# Fitting a minibinder to a DUF7736 domain

This site on a DUF7736 domain-containing protein posed two chemical problems at once. Its helices displayed nonpolar side chains, which a partner could shield from water, while a neighboring loop carried a run of acidic residues, which are costly to bury without polar partners. A helical minibinder of 75 residues lay across both surfaces.

Target sequence: MTKREAAVLEIYTGTVMLEEDDRKYTQQYIEKLLGRSFSYVELLNENFTAELKERAKPDFLEICRNATDD

Starting binder sequence: DSFRRFVRAARRGNPEEARRNFVRFAREVGARSSSRRSRRSFRRRVRGGDLETAFERFLAAVDEFAEDEDELESQ

A model of the two together, with the target as the first chain:
């Protein structure tokens, strides 16, 4: 499993997957989902994190599909 | 690959197997992605600090995936 995949899992499940040195993968993924940069303060907003989860769902399903296909 | 086996066990409705493979998956992630600092920080964080909670979240997410796939396949 790649660090990019771990970032997807982290966003979708709400479970910490990446250590401090790898936070950039999660940040880059969030920026990709939003199409813009974001403030750390926004992560405290439950509506913001719920939107991130919804946008991450297709990527999460792809990871699960790839895991079961072979 | 422990994540693959976890997903398959969850889809089969075998929670004991799913739990076993999830524990292996979590250990693999910790060995590759976690540092000693990350393990110490884990005890300080309230969010997601418990393997049982993480298992439940992942299982719920995979059940959502399995239901979507089964609807497409079964009919």
């Amino acid at each position: 499993m790649t660090k990019r995949e771990a970032a997807v899992l982290e966003i979708y499940t709400g479970t910490v997957m990446l250590e401090e040195d790898d936070r950039k993968y999660t940040q880059q993924y969030i920026e990709k989902l939003l199409g813009r940069s974001f403030s750390y303060v926004e992560l405290l907003n439950e509506n913001f994190t719920a939107e991130l989860k919804e946008r991450a769902k297709p990527d999460f399903l792809e990871i699960c599909r790839n895991a079961t296909d072979d | 690959d422990s994540f693959r086996r976890f997903v398959r066990a969850a889809r089969r409705g075998n929670p004991e197997e799913a739990r076993r493979n999830f524990v292996r998956f979590a250990r693999e992630v910790g060995a590759r992605s976690s540092s000693r600092r990350s393990r110490r920080s884990f005890r300080r964080r309230v969010r997601g600090g418990d393997l049982e909670t993480a298992f439940e979240r992942f299982l719920a997410a995979v059940d959502e995936f399995a239901e979507d796939e089964d609807e497409l396949e079964s009919q």

All structures and binding effects described here were predicted by computation, and none was measured in a laboratory. A script chose the substitutions, and each variant was compared with the parent sequence, meaning the best design up to that point. Substitutions always refer to the binder, and target residues are identified as such.

## 1. Phe65Tyr

Phe65, in the binder's fourth helix, rested against target Leu61, Cys64 and Arg65. Changing it to tyrosine left predicted affinity about the same, and the parent sequence was kept. The ring held its contacts and the hydroxyl donated or accepted a hydrogen bond with target Thr68, a gain perhaps offset by binder Arg4 losing its bond to the backbone of target Ala67.

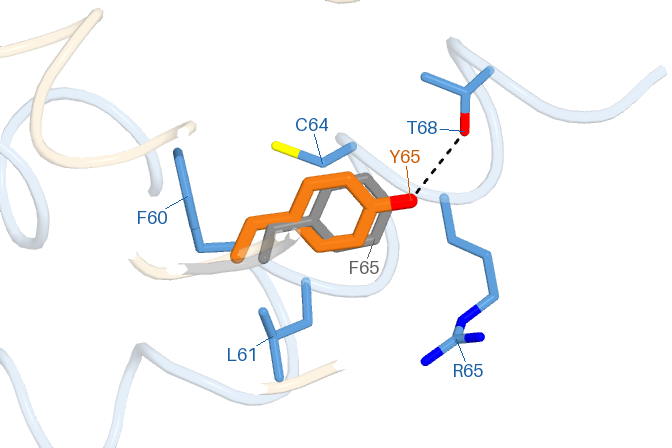
Phe65Tyr, with the old side chain in gray, the new one in orange, and target Leu61, Cys64, Arg65 and Thr68 in blue. Here and below, any dashes link polar atoms that lie close in one sampled model; some don't hold up in repeat predictions, and the text doesn't count them.

## 2. Ala61Gly and Glu64Arg

In the same helix, Ala61 touched target Tyr12 and Phe60, while Glu64 hydrogen-bonded to that tyrosine. The double substitution was disfavored by the calculation and dropped. No reliable binding arrangement emerged. Glycine may have loosened the helix, or arginine may have suited the tyrosine poorly, but the two effects could not be separated.

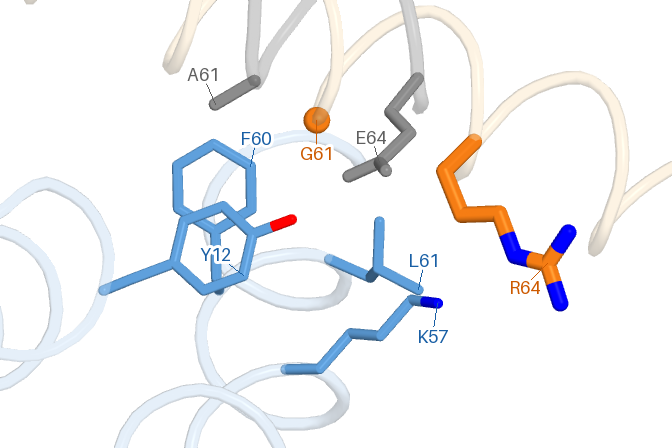
Ala61Gly and Glu64Arg beside target Tyr12, Lys57, Phe60 and Leu61.

## 3. Val29Met and Glu73Arg

Val29 in helix 2 contacted target Met17, whereas Glu73 in helix 4 had no stable partner on the target. Together the substitutions were predicted to strengthen binding, and both entered the parent sequence.

Met29 reached target Met1 as well as Met17, while Arg73 stayed unengaged. Binder Ser35 and Ser41 also gained hydrogen bonds to the acidic loop. Wider nonpolar coverage by the long, flexible methionine was a plausible cause, although it was never tested alone.

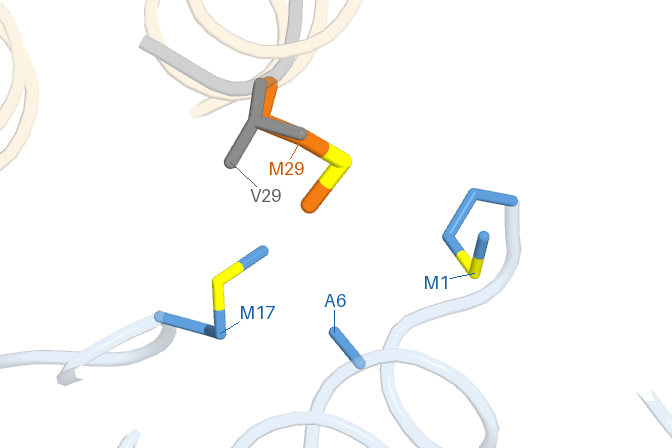
Val29Met with target Met1, Ala6 and Met17.

## 4. Asp68His

Asp68 in helix 4 formed a salt bridge with target Lys57. With histidine there, predicted affinity increased, and the substitution was carried forward. His68 lay against target Leu61, and binder Glu64 gained packing with target Tyr12 and a salt bridge to target Lys53. Exposed ion pairs often contribute little because water competes for them, so giving one up to cover a leucine may have been a good exchange.

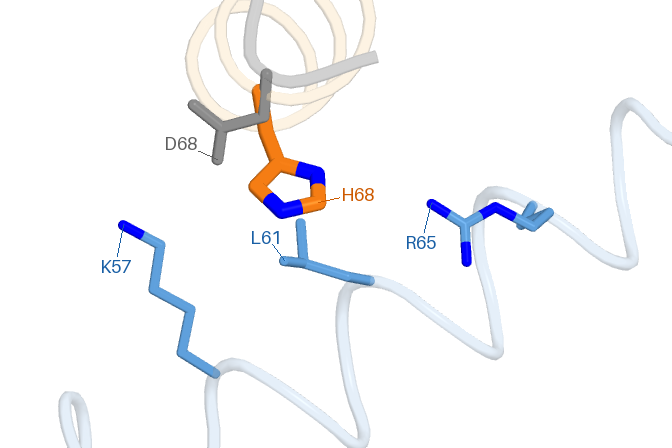
Asp68His near target Lys57, Leu61 and Arg65.

## 5. Ser38Val and Arg45Ala

In helix 3, Ser38 only grazed target Glu19 and Glu20, while Arg45 made a salt bridge to target Glu19 and a hydrogen bond to the backbone of target Val16. This variant was predicted to weaken binding greatly and was discarded. Val38 settled against the target's Glu19, but Ala45 held no contact. Losing the arginine probably mattered, though placing valine beside a carboxylate could have added to the cost.

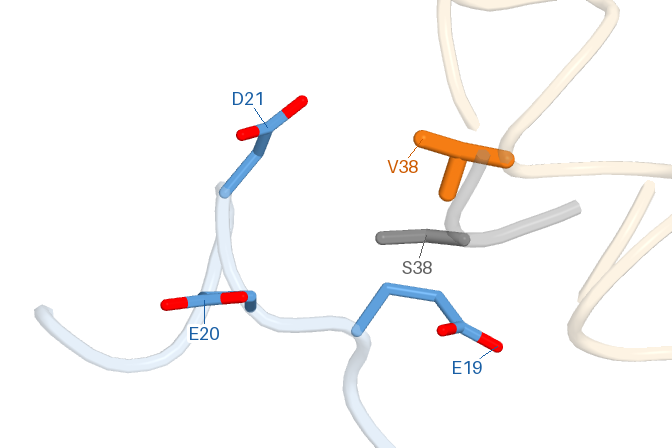
Ser38Val alongside target Glu19, Glu20 and Asp21.

## 6. Ser41Thr

Ser41, also in helix 3, hydrogen-bonded to target Glu19. The calculation was essentially indifferent to threonine, so serine stayed. Thr41 lost the bond and scarcely reached the glutamate, suggesting that this particular hydrogen bond was worth little.

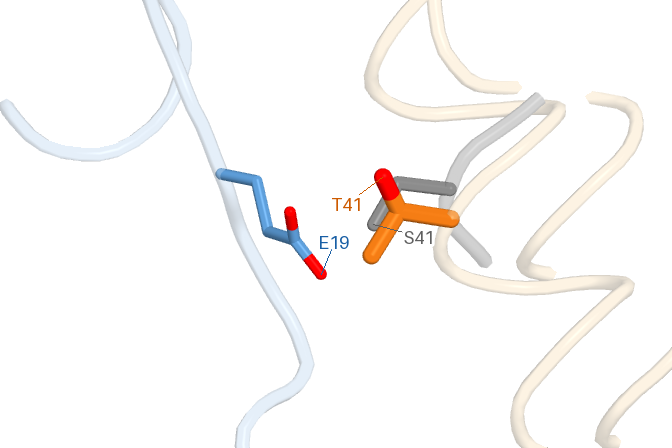
Ser41Thr next to target Glu19.

## 7. Ala61Met and Phe65Met

Ala61 sat against target Tyr12 and Phe60, and Phe65 covered target Leu61, Cys64 and Arg65. Predicted affinity decreased sharply with methionine at both positions, and neither was retained. The complex could not be modelled with confidence. Crowding at binder position 61 and loss of the flat ring at 65 were both possible explanations.

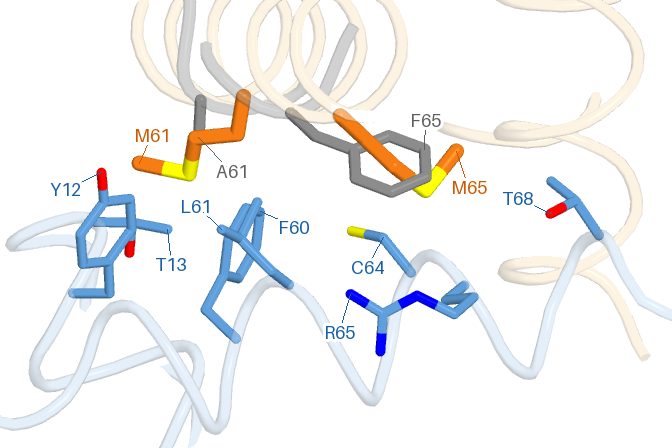
Ala61Met and Phe65Met among target Tyr12, Phe60, Leu61, Cys64 and Arg65.

## 8. Phe3Ala

Phe3 in helix 1 nestled among target Met1, Leu9, Ile63 and Ala67. Trimming it to alanine was predicted to diminish binding severely, so the parent sequence stood. The binder no longer had a well-defined placement. Because this substitution came alone, it pointed to the ring as a likely hydrophobic anchor, filling space that a methyl group could not.

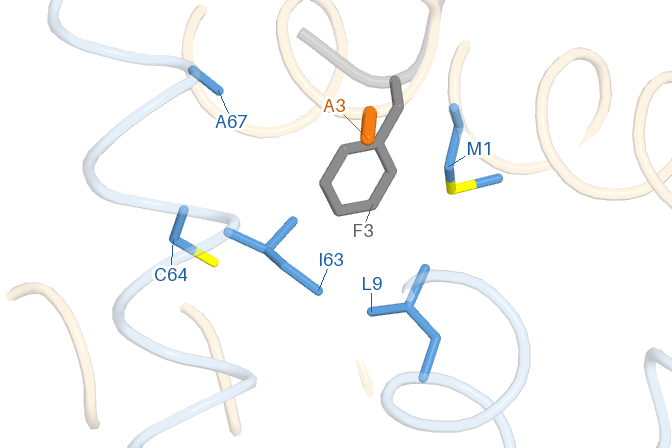
Phe3Ala with target Met1, Leu9, Ile63 and Ala67.

## 9. Arg37Glu

Arg37 in helix 3 leaned on target Glu20. Reversing its charge made no appreciable difference to predicted binding, and the change was not adopted. Glu37 made only glancing contact with that glutamate, so it may have avoided repulsion by remaining in water.

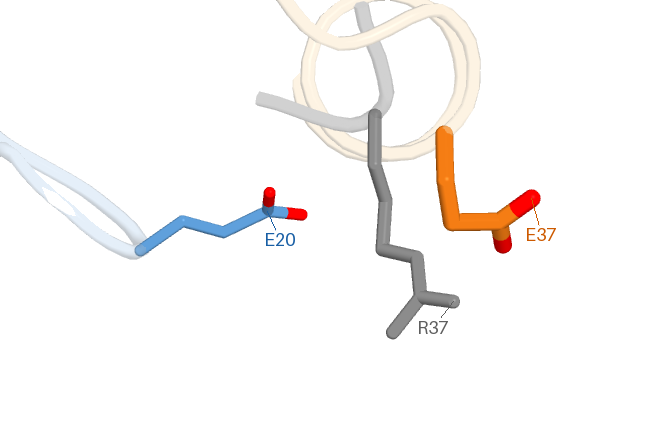
Arg37Glu beside target Glu20.

## 10. Arg45Ala and His68Leu

Arg45 engaged target Glu19 and the backbone of target Val16, while His68 touched target Leu61. The calculation strongly disfavored this pair, which was set aside. Leu68 contacted target Lys57 and Leu61, but Ala45 lost both interactions, and binder Glu64 stopped packing against target Tyr12. Arg45Ala was shared with variant 5, making it the leading suspect.

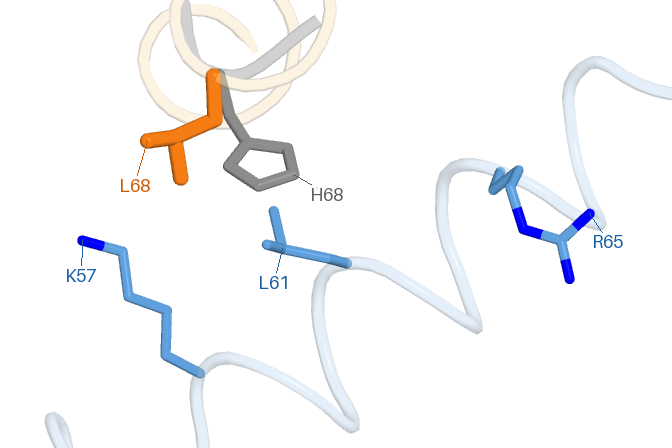
His68Leu near target Lys57, Leu61 and Arg65.

## 11. Ser33Arg

Ser33, in the loop between helices 2 and 3, brushed target Lys3 and Asp22. Arginine here was predicted to weaken binding and was not kept. It hardly engaged target Glu19, while binder Arg45 lost its salt bridge to that residue and binder Glu64 lost its packing with target Tyr12. The added charge may have disturbed an existing pairing without replacing it.

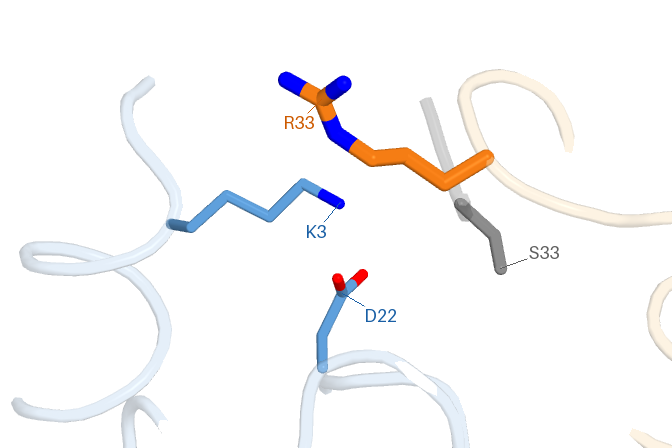
Ser33Arg with target Lys3 and Asp22.

## 12. Arg37Lys

Arg37, still resting on target Glu20, was next changed to lysine. Predicted affinity held roughly level, leaving the parent sequence in place. Lys37 added a salt bridge to the same glutamate. Taken with variant 9, this suggested that charge at this position counted for little.

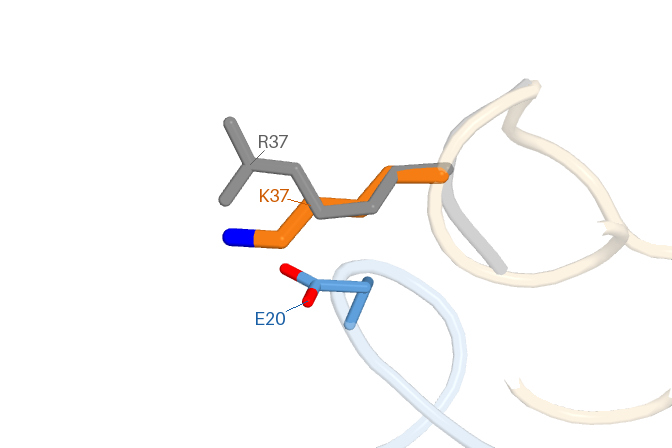
Arg37Lys next to target Glu20.

## 13. Ser33Gln

Glutamine replaced Ser33, the loop residue in faint contact with target Lys3 and Asp22. This substitution was predicted to boost binding and joined the parent sequence.

Gln33 hydrogen-bonded to the backbone of target Met17 and Glu19. Binder Ser34 also gained a bond to target Lys3, and binder Phe42 packed against target Met17 and Glu19. A neutral amide can both donate and accept hydrogen bonds, and glutamine apparently had the reach to fasten the two loops together.

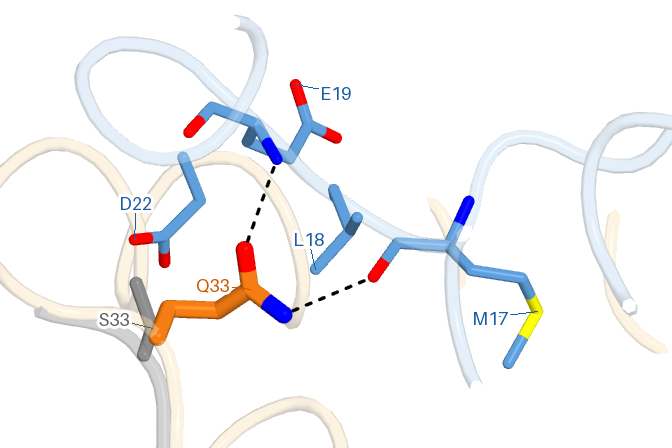
Ser33Gln alongside target Met17, Leu18, Glu19 and Asp22.

## 14. Ser41Arg and Ala66Val

Ser41 touched and hydrogen-bonded to target Glu19, while Ala66 in helix 4 made no lasting target contact. The variant was favored by the calculation and became the parent sequence.

Arg41 lay along target Glu19 and formed a salt bridge with target Glu20, whereas Val66 remained off the interface. Among other shifts, binder Ser38 gained a bond to target Asp21 and binder Glu69 lost its salt bridge to target Arg65. A long cation plausibly suited the acidic loop, though valine could have contributed indirectly.

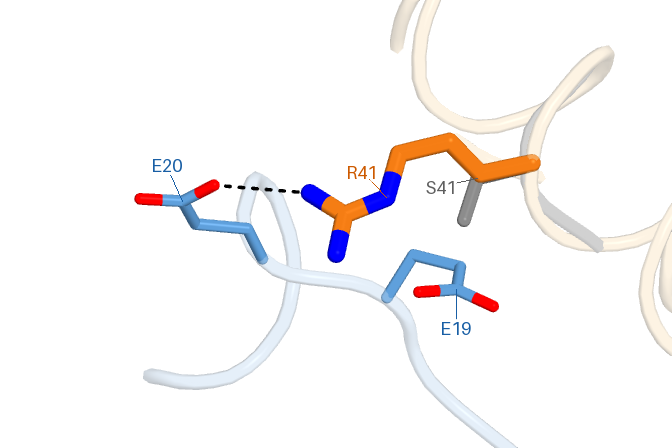
Ser41Arg with target Glu19 and Glu20.

## 15. Asn21Ala and Phe65Tyr

Asn21 in helix 2 had no persistent target contact, and Phe65 lay on target Leu61, Cys64 and Arg65. Predicted affinity decreased, so both substitutions were dropped. Tyr65 again bonded to target Thr68, but binder Phe25 lost contact with target Leu9 and binder Ser35 lost its bond to target Asp21. Since tyrosine alone had been neutral earlier, the alanine or the altered parent sequence may have been responsible.

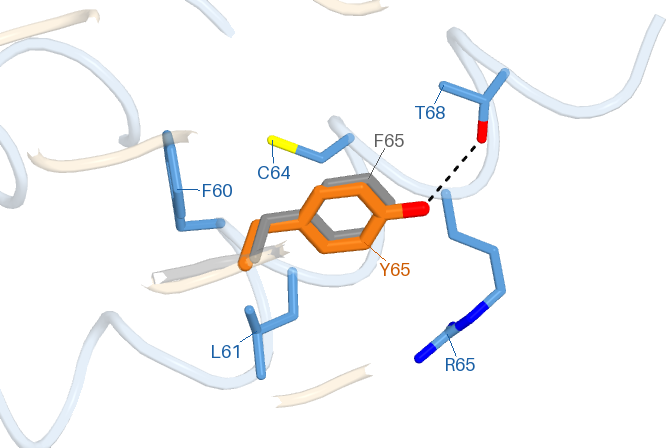
Phe65Tyr among target Phe60, Leu61, Cys64, Arg65 and Thr68.

## 16. Gln33Ser and Phe65Tyr

Gln33 held the backbone of target Met17 and Glu19, while Phe65 covered the patch around target Cys64. Substituting both was predicted to diminish binding greatly, and the parent sequence was retained. Ser33 made no stable contact, and Tyr65 once more reached target Thr68. Losing the glutamine's bonds was the likely main cost, consistent with variant 13, although tyrosine may have shared in it.

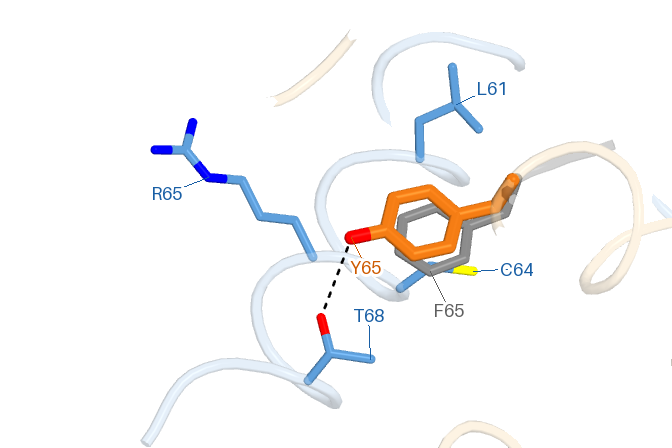
Phe65Tyr beside target Leu61, Cys64, Arg65 and Thr68.

## 17. Gln33Arg and Arg45Gln

Gln33 bonded to the target loop's backbone, and Arg45 touched target Val16 while pairing with target Glu19. Exchanging the two residues was heavily disfavored by the calculation and went no further. Arg33 kept the backbone bond to target Met17 but merely rested on target Glu19, and Gln45 disengaged. Net charge was unchanged, so the placement of each group appeared to be what mattered.

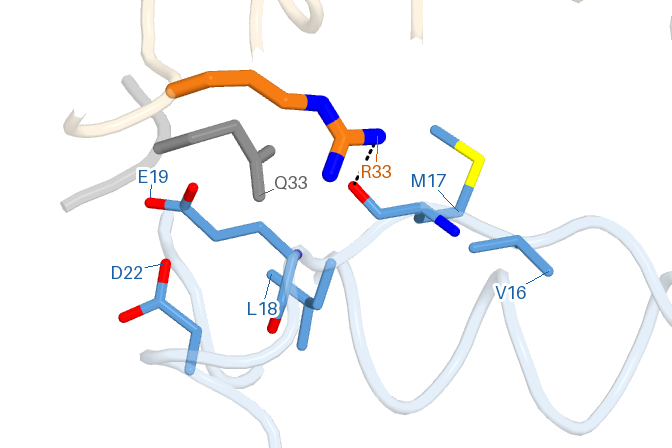
Gln33Arg near target Val16, Met17, Leu18, Glu19 and Asp22.

## 18. Phe25Tyr and Gln33Gly

Phe25 in helix 2 contacted target Met1, Leu9 and Met17, and Gln33 linked to the backbone of target Met17 and Glu19. A large decrease in predicted affinity followed, and the variant was rejected. Tyr25 preserved the ring's contacts, but Gly33 made none, and binder Ser34 lost its bonds to target Lys3 and Asp22. A looser binder loop seemed the likeliest reason, though a hydroxyl in nonpolar surroundings might also have hurt.

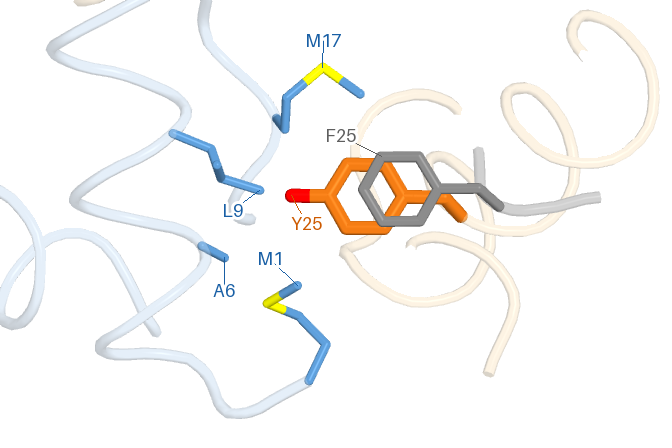
Phe25Tyr with target Met1, Ala6, Leu9 and Met17.

## The resulting design and what the target favored

The best design was variant 14, which carried Val29Met, Ser33Gln, Ser41Arg, Ala66Val, Asp68His and Glu73Arg. The calculation favored it over the starting sequence by a wide margin, and its interface was modelled with confidence.

Final binder sequence: DSFRRFVRAARRGNPEEARRNFVRFAREMGARQSSRRSRRRFRRRVRGGDLETAFERFLAAVDEFVEHEDELRSQ

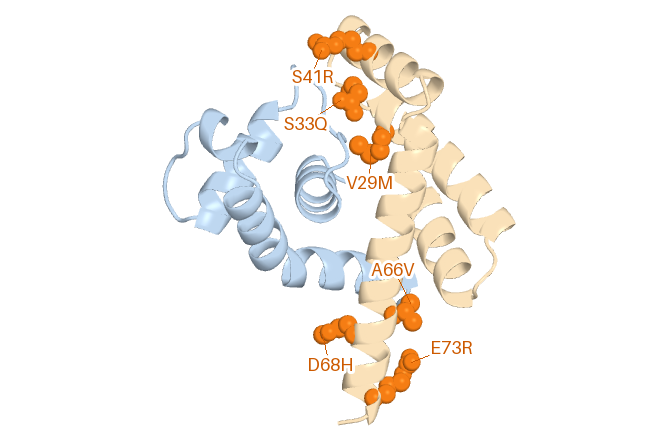
The final complex, with the target in pale blue, the binder in pale orange, and side chains that differ from the start as orange spheres.

On the nonpolar surface, the predictions favored a large ring at binder position 3, against target Leu9 and Ile63. They also favored histidine at 68 and, with less direct evidence, methionine at 29 and a small alanine at 61 beside an aromatic residue at 65. Binder Phe25 and Phe58 covered target Leu9 and Met17, although neither was tested alone.

At the acidic loop, the predictions favored precisely placed polar groups: glutamine at binder position 33 for the exposed backbone, and probably arginines at 45 and 41 for target Glu19 and Glu20, respectively. Binder position 37 tolerated either charge.

The calculations argued against shrinking binder Phe3, putting arginine at 33, and combinations that removed Gln33, Arg45 or Ala61. An extra hydrogen bond from Tyr65 or salt bridge from Lys37 brought no predicted benefit by itself.